# Shaping a nanobody against KaiB, change by change

A glutamate juts from a helix of the circadian clock protein KaiB, placing a negative charge right beside a patch of valine and leucine. That surface, on KaiB from an Omnitrophica bacterium, is our target. The structures and binding effects described here are all computed, so treat them as plausible guesses rather than measurements.

Target sequence: MSTKTMDTTRFQLTLYIAGESSTSEVAVANLKKIEEAFGEEVSVQVLDIEADPEIAERDGINISPTLVRNQPLPVRKLIGDLSNHEKVIKFLKKE

Starting nanobody: QVQLVESGGGLVQAGGSLRLSCAASGRISYIFAMGWFRQAPGKERDIVAAISLFGSRTYYADSVKGRFTISRDNAKNTVYLQMNSLKPEDTAVYYCNASSSTSITDDTPDSWGQGTQVTVSS

Folding the sequences together gives this model.
């Protein structure tokens, strides 16, 4: 029986990708830099909607790559490869 | 696709120390966290410690806080578990885990090593 850990981090992000394409690799590399530069604690995960298409329908994702801020509320989405790190971080920190 | 190789296990007297290493290779570009789990005979596999590779987060199970330290060397794609003040109840197979999530949840696909035995004698 696995043990579940509740994530209480203020900022929680999910990056949705489709397969191991070059577009996915760029978005993932940018997410690493965004996490490093975030300036406070942030939780991240990467989900592959090509490997598990049910995730796309469950979470309402129809374009990849898409970055979702799950916390804090309200939920916010950003489509694209996250190339402008400063702009992405500023967007994620908006109320 | 991701290979995880643990090392550093062995037999040690209670009160002693061991350092575990886990080197990741293969398709590691999607890994955001690594950690250690352990499984004693007849018990479920439980988390011991985890570390975010690109953020600042670490996690420790209550039973190991103050005694174990997780660290990383991203240049070598390696994480370490320094285990001090070892007790017989720390005896287990220790498994390295790599994940695309820093949250250590059941929902994210994980990669596992084959495990390394740690035996702490009284």
């Amino acid at each position: 029986m696995s043990t579940k850990t509740m994530d209480t981090t203020r900022f929680q992000l999910t990056l949705y990708i489709a397969g191991e394409s070059s577009t996915s690799e760029v978005a993932v590399a940018n997410l690493k830099k965004i996490e490093e530069a975030f300036g406070e604690e942030v939780s991240v995960q990467v989900l592959d909607i090509e490997a598990d298409p049910e995730i796309a329908e469950r979470d309402g994702i129809n374009i990849s790559p898409t970055l979702v801020r799950n916390q804090p509320l309200p939920v916010r989405k950003l489509i694209g490869d996250l190339s402008n790190h400063e702009k992405v971080i500023k967007f994620l920190k908006k109320e | 696709q991701v290979q995880l190789v643990e090392s550093g296990g062995g037999l040690v007297q209670a009160g002693g120390s061991l350092r575990l290493s886990c080197a990741a290779s293969g398709r590691i570009s999607y890994i955001f966290a690594m950690g250690w789990f352990r499984q004693a005979p007849g018990k479920e596999r439980d988390i011991v410690a985890a570390i975010s590779l690109f953020g600042s987060r670490t996690y420790y199970a209550d039973s190991v806080k103050g005694r174990f330290t997780i660290s990383r060397d991203n240049a070598k794609n390696t994480v370490y578990l320094q285990m001090n003040s070892l007790k017989p109840e720390d005896t287990a197979v220790y498994y390295c885990n790599a994940s695309s999530s820093t949250s250590i949840t059941d929902d994210t696909p994980d990669s596992w090593g084959q495990g390394t035995q740690v035996t702490v004698s009284s």

Numbering runs sequentially along each chain, not by an antibody scheme, and the glutamate is KaiB's E35. Each design changes the best nanobody so far, called the template.

## F32→I, S52→R and D106→N

What happens when every binding loop changes? In CDR1, F32 rests on KaiB's V28, L31, K32, V44 and V46. S52 in CDR2 grazes target E35, and D106 in CDR3 grazes target S2 and T3.

The design ranks far lower. The nanobody shifts, and although R52 forms a salt bridge with target E35, I32 keeps only V44 of the old patch. Lost hydrophobic packing may contribute, but the changes cannot be separated.

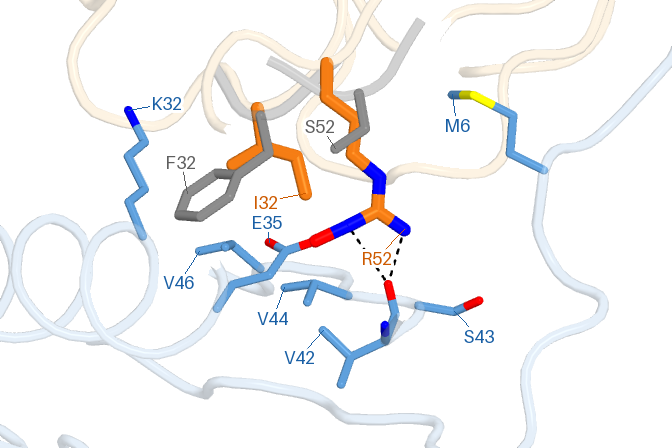
F32→I and S52→R, with old side chains in gray, new ones in orange and target residues, including M6, E35 and V44, in blue. Dashes in these pictures mark polar contacts in a single prediction; the text follows the consensus of the predictions, so the two can differ.

## R27→E

Does charge matter at this CDR1 position? R27 lies against target E20 and forms a salt bridge with it.

Reversing the charge is a large predicted loss. No reliable binding pose emerges, plausibly because two glutamates would repel each other.

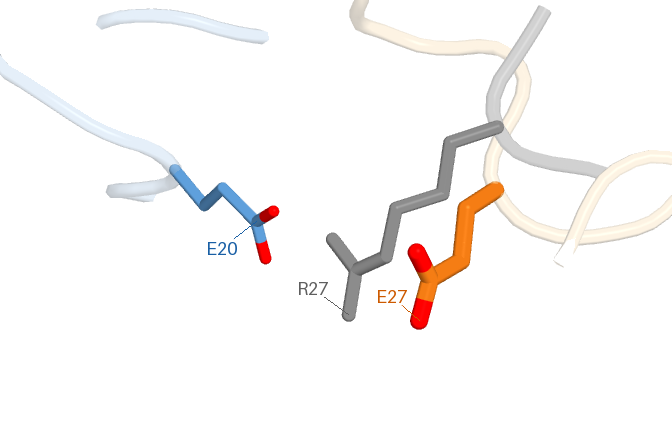
R27→E beside target E20.

## S52→R, G55→R and S101→M

How do longer side chains fare here? In CDR2, S52 brushes target E35 and G55 hydrogen-bonds to it through the backbone. In CDR3, S101 touches target Q45.

Together they are predicted to be very harmful. The nanobody's placement becomes uncertain, perhaps through crowding, though no single change can be blamed.

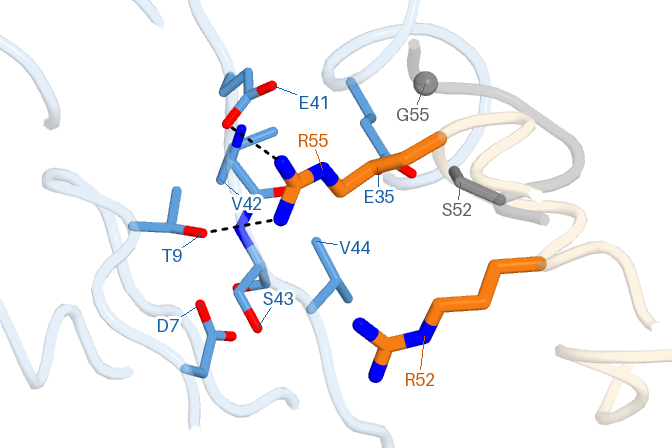
G55→R and S52→R near target D7, E35 and E41.

## F32→W

Would a larger ring suit the patch between KaiB's helix and strand? F32 covers target V28, L31, K32, V44 and V46.

Tryptophan ranks lower. It keeps those neighbors and adds a hydrogen bond to target E35, so the contacts do not explain the loss. Its bulk may fit less comfortably.

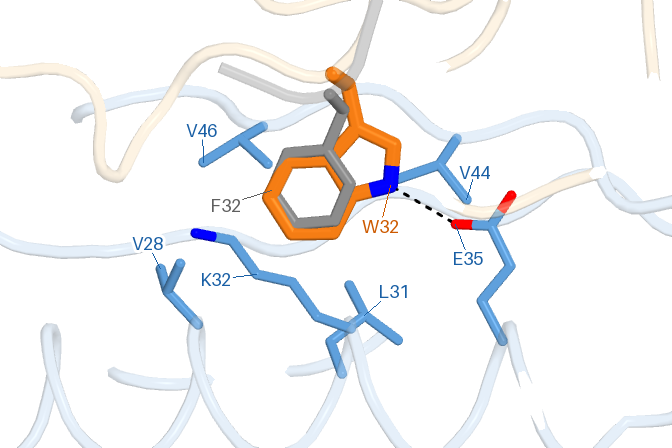
F32→W among target V28, L31, K32, E35, V44 and V46.

## R57→K

Can one positive residue replace another? R57 in CDR2 forms salt bridges with target D7 and E41 and leans on the latter.

The swap brings a large predicted loss, with no dependable pose. Since the charge is unchanged, arginine's reach or its broad, flat tip probably matters.

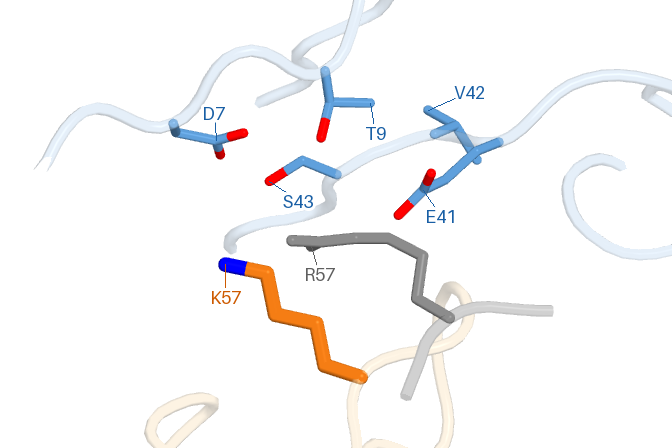
R57→K near target D7, T9 and E41.

## S101→F, S103→A and T108→M

What does a more hydrophobic CDR3 do? S101 touches target Q45, S103 hydrogen-bonds to target D7 and S43, and T108 skims target Q45 and V46.

This design ranks far below the template and cannot be placed with confidence. Bulk at 101 or lost hydrogen bonds at 103 could be responsible.

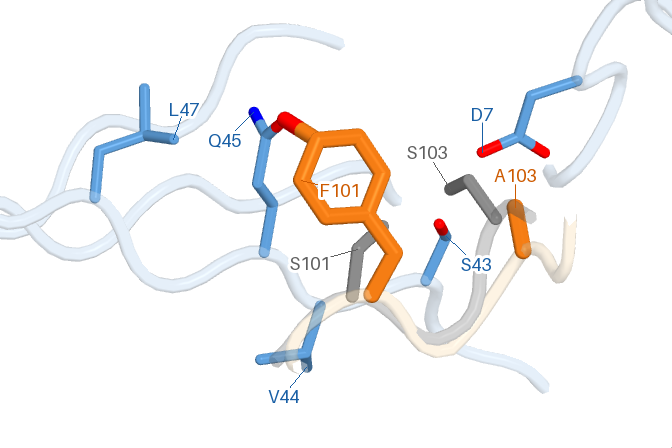
S101→F and S103→A near target D7, S43 and Q45.

## Y30→F, S101→L and S103→D

How does trimming a CDR1 hydroxyl combine with replacing CDR3 serines? Y30 covers target I17, E20 and V28, while S101 meets target Q45 and S103 bonds to target D7 and S43.

The combination is predicted to be very harmful, leaving the pose unresolved. An aspartate facing KaiB's acidic D7 is one suspect among several.

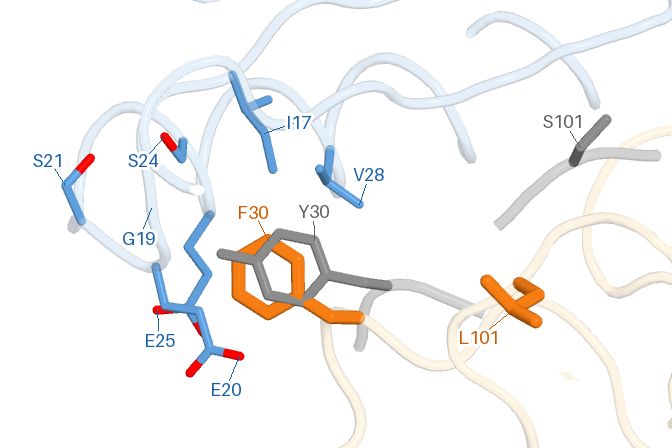
Y30→F and S101→L, with target I17, E20 and V28.

## S101→R

What if S101 changes alone? This serine sits against target Q45, between binder residues whose backbones pair with KaiB's strand.

Arginine ranks far lower and yields no trustworthy pose. A long side chain may disturb that pairing, which would also fit the designs carrying methionine, phenylalanine or leucine here.

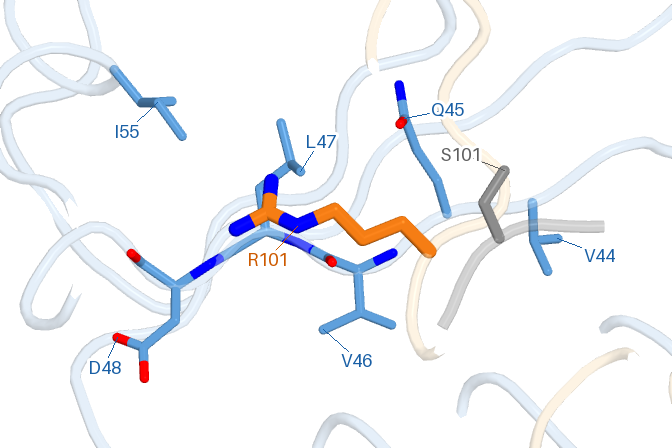
S101→R laid onto the template's pose, near target V44, Q45 and V46.

## F32→Y

How does KaiB respond to a hydroxyl on the ring? F32 lies in largely nonpolar surroundings, including target V28, L31, V44 and V46.

The result is a large predicted loss, and the binding pose is uncertain. Burying a hydroxyl likely costs too much in space or in lost contact with water.

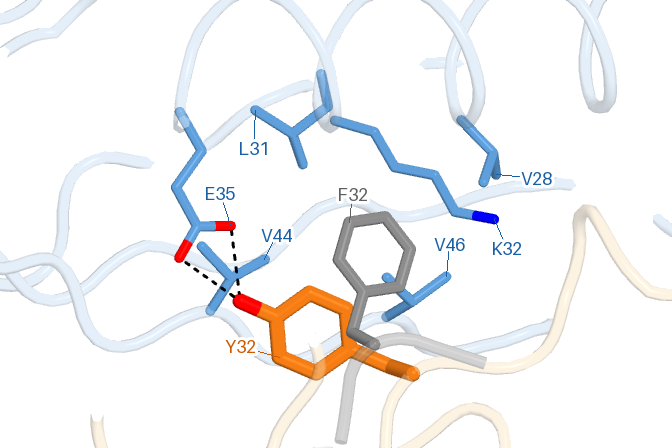
F32→Y among target V28, L31, E35, V44 and V46.

## T102→S, I104→L and T105→W

What comes of reshaping the middle of CDR3? T102 pairs its backbone with target V44, while I104 and T105 only graze target T5.

The design ranks higher and becomes the template, carrying all three changes forward. S102 keeps the pairing and adds a hydrogen bond to target E35. W105 settles on target T5 and D7, and L104 makes no lasting contact.

Meanwhile, G55 loses its bond to target E35, and S103 its bonds to target D7 and S43. The new bond and the ring's broad surface may outweigh those losses, though this design cannot apportion credit.

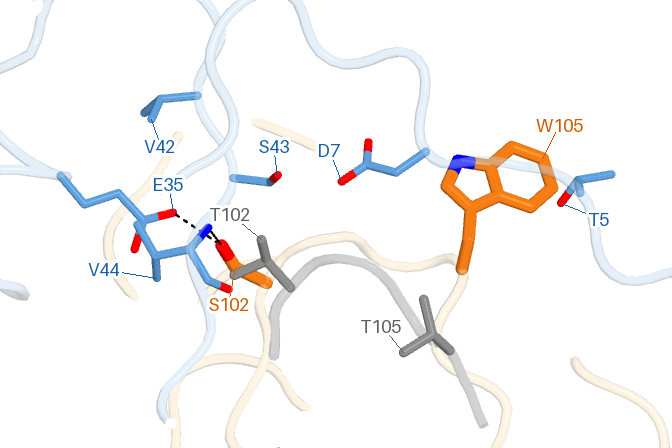
T102→S and T105→W near target T5, D7, E35 and V44.

## S29→R, I31→S and F32→I

What about reworking CDR1? The backbone of S29 hydrogen-bonds to target K32, I31 has no regular partner, and F32 covers the hydrophobic patch.

This set is predicted to be very harmful. Without a credible pose the cause is unclear, although removing the ring at 32 is again a candidate.

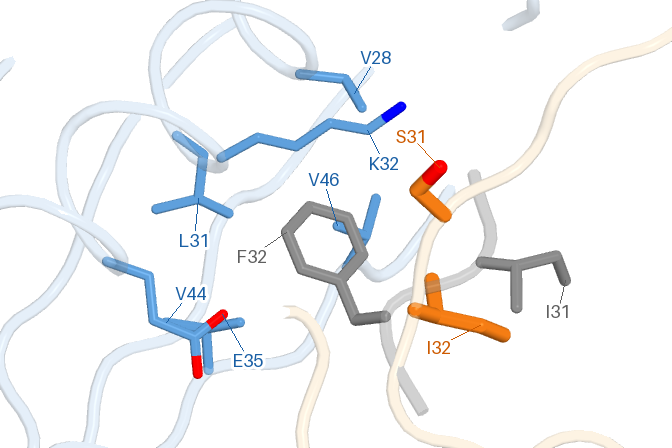
F32→I and I31→S laid onto the template's pose, near target V28, L31 and V44.

## S29→W

How does a large aromatic do at 29? The serine there meets KaiB through a backbone hydrogen bond to K32.

Tryptophan is predicted to be helpful and joins the template. It keeps that bond and spreads across target I17, E20, S24, E25 and V28, while the binder's Y30 gives up I17, E20 and V28. W29 probably covers this surface more fully than its neighbor did.

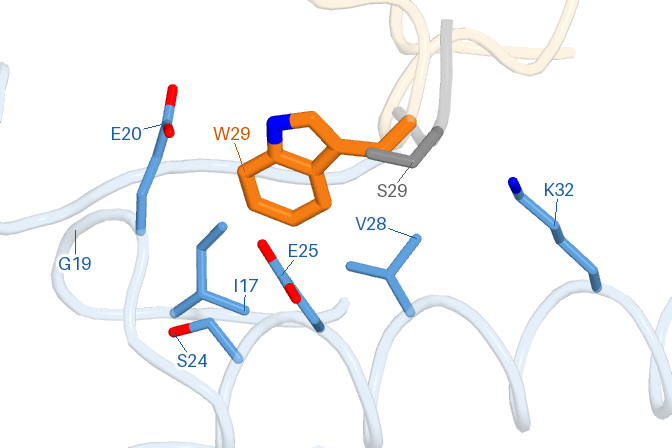
S29→W among target I17, E20, S24, E25, V28 and K32.

## R27→S, F54→W and D107→R

What follows from altering charges while enlarging a CDR2 ring? R27 forms a salt bridge with target E20, as CDR3's D107 does with target K4. F54 rests on target K32 and E35, with a backbone bond to E36.

A large predicted loss follows. The pose shifts, S27 and R107 hold no steady contacts, and W54 lands on target I17 and V46. Lost salt bridges and a displaced CDR2 may both contribute.

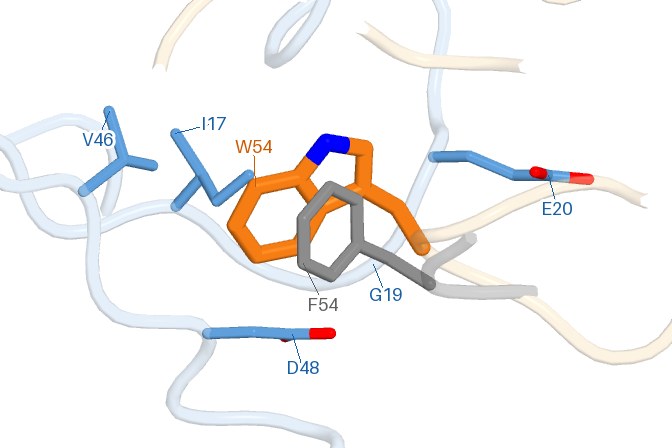
F54→W, with the template laid onto the new pose, near target I17 and V46.

## F32→I, S100→P and S101→G

How much does backbone chemistry count? S100 hydrogen-bonds to the backbone of target V46, S101 touches target Q45, and F32 occupies the adjoining patch.

The design ranks far lower. It docks differently, with I32 on target E25 and V28, P100 on target K32, and G101 without a stable partner. Proline lacks an amide hydrogen and glycine loosens a chain, so either could undo the strand pairing, while the missing ring may add to the damage.

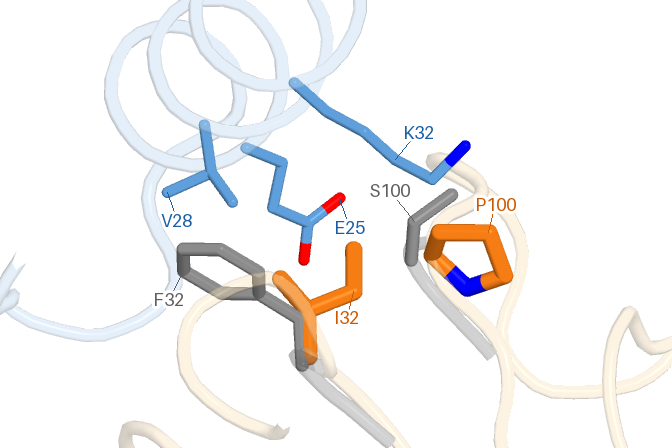
F32→I and S100→P, with the template laid onto the new pose, near target E25, V28 and K32.

## W105→S

What does the ring at 105 contribute by itself? In the template, W105 lies along KaiB's K4, T5, M6 and D7.

Removing it is predicted to be very harmful. S105 finds no consistent contact, suggesting that a broad side chain is needed to hold KaiB's N-terminal stretch.

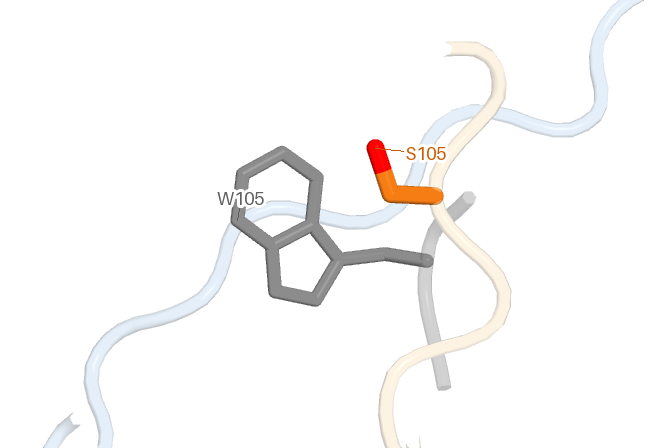
W105→S, with the template laid onto the new pose and no target residue close enough to draw.

## S100→T, W105→Y and D107→E

Are close chemical relatives interchangeable here? S100 pairs with target V46, W105 spans target K4 through D7, and D107 forms a salt bridge with K4.

Together they are predicted to be harmless, ranking about the same, and the template stays. T100 preserves the backbone bonds, Y105 rests on target M6 and D7, and E107 only brushes K4. Another aromatic apparently can serve at 105, and the salt bridge may be dispensable in this combination.

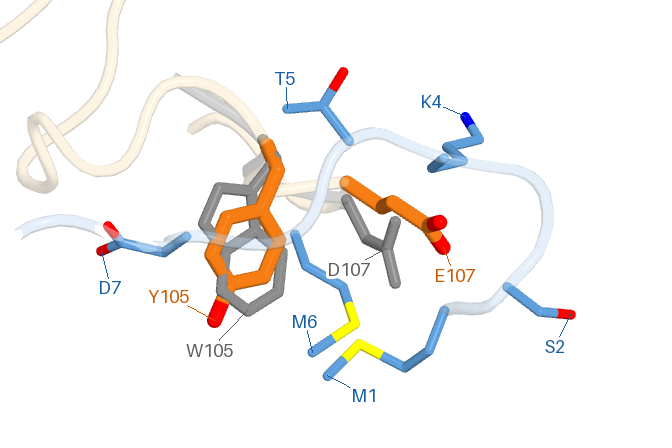
W105→Y and D107→E near target K4, M6 and D7.

## F32→W alongside W29 and W105

Does the larger ring behave differently in the current template? F32 still touches target V28, L31, K32, V44 and V46.

This time the predicted loss is large. W32 again keeps those contacts and bonds to target E35. In CDR2, R57 gains a salt bridge with target E41, but F54 loses its bond to target E36, and S56 lets go of target G39 and E40. The bigger ring may nudge that loop out of place.

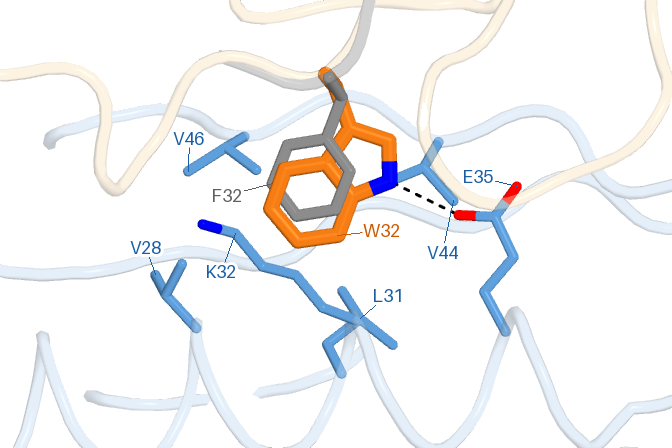
F32→W beside target V28, L31, K32, E35, V44 and V46.

## R27→Y, W29→R and S101→W

What if charge and rings are redistributed? R27 pairs with target E20, W29 covers target I17, E20 and the nearby helix, and S101 meets target Q45.

The design ranks far lower, with no convincing pose. The missing salt bridge, the lost ring at 29 and bulk at 101 are all possible causes.

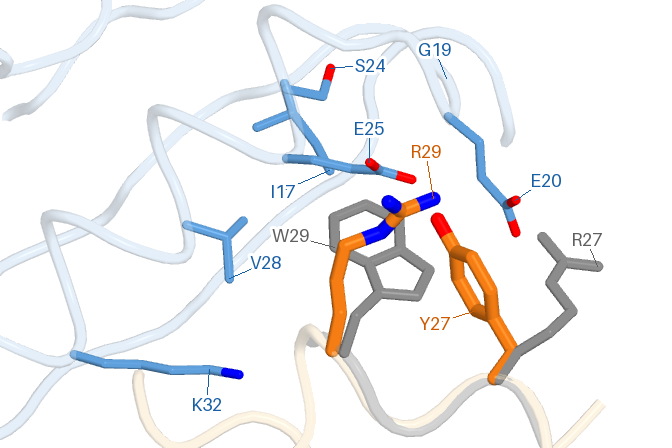
W29→R and R27→Y laid onto the template's pose, near target I17, E20, E25 and V28.

## What KaiB wants from a binder

The best design carries S29→W, T102→S, I104→L and T105→W. It ranks far higher than the start, and its interface is predicted with confidence.

Final nanobody: QVQLVESGGGLVQAGGSLRLSCAASGRIWYIFAMGWFRQAPGKERDIVAAISLFGSRTYYADSVKGRFTISRDNAKNTVYLQMNSLKPEDTAVYYCNASSSSSLWDDTPDSWGQGTQVTVSS

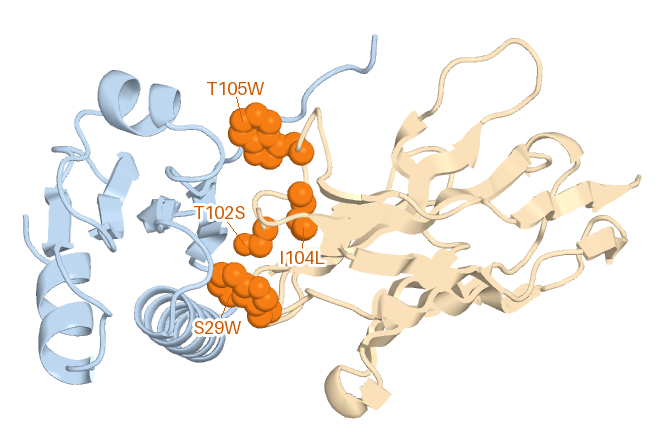
The whole complex, with KaiB in pale blue, the nanobody in pale orange and side chains that differ from the start as orange spheres.

In CDR1, the predictions favor phenylalanine at 32 on the patch between helix and strand, tryptophan at 29 across target I17 and the adjacent helix, and arginine at 27 opposite target E20. In CDR2, they favor arginine over lysine at 57, which ends up against target T9 and E40. F54 stays on the helix, though it is never tested alone.

In CDR3, they favor backbone pairing from positions 100 and 102 to target V46 and V44, with serine kept at 101. S102 also reaches KaiB's E35. Position 105 calls for an aromatic against the target's N-terminal stretch, either tryptophan or possibly tyrosine.

The changes to avoid, by these predictions, are a larger or more polar ring at 32, negative charge at 27, a long side chain at 101 and a small one at 105. An extra hydrogen bond is no guarantee of a predicted gain, as tryptophan at 32 shows: fit appears to matter more.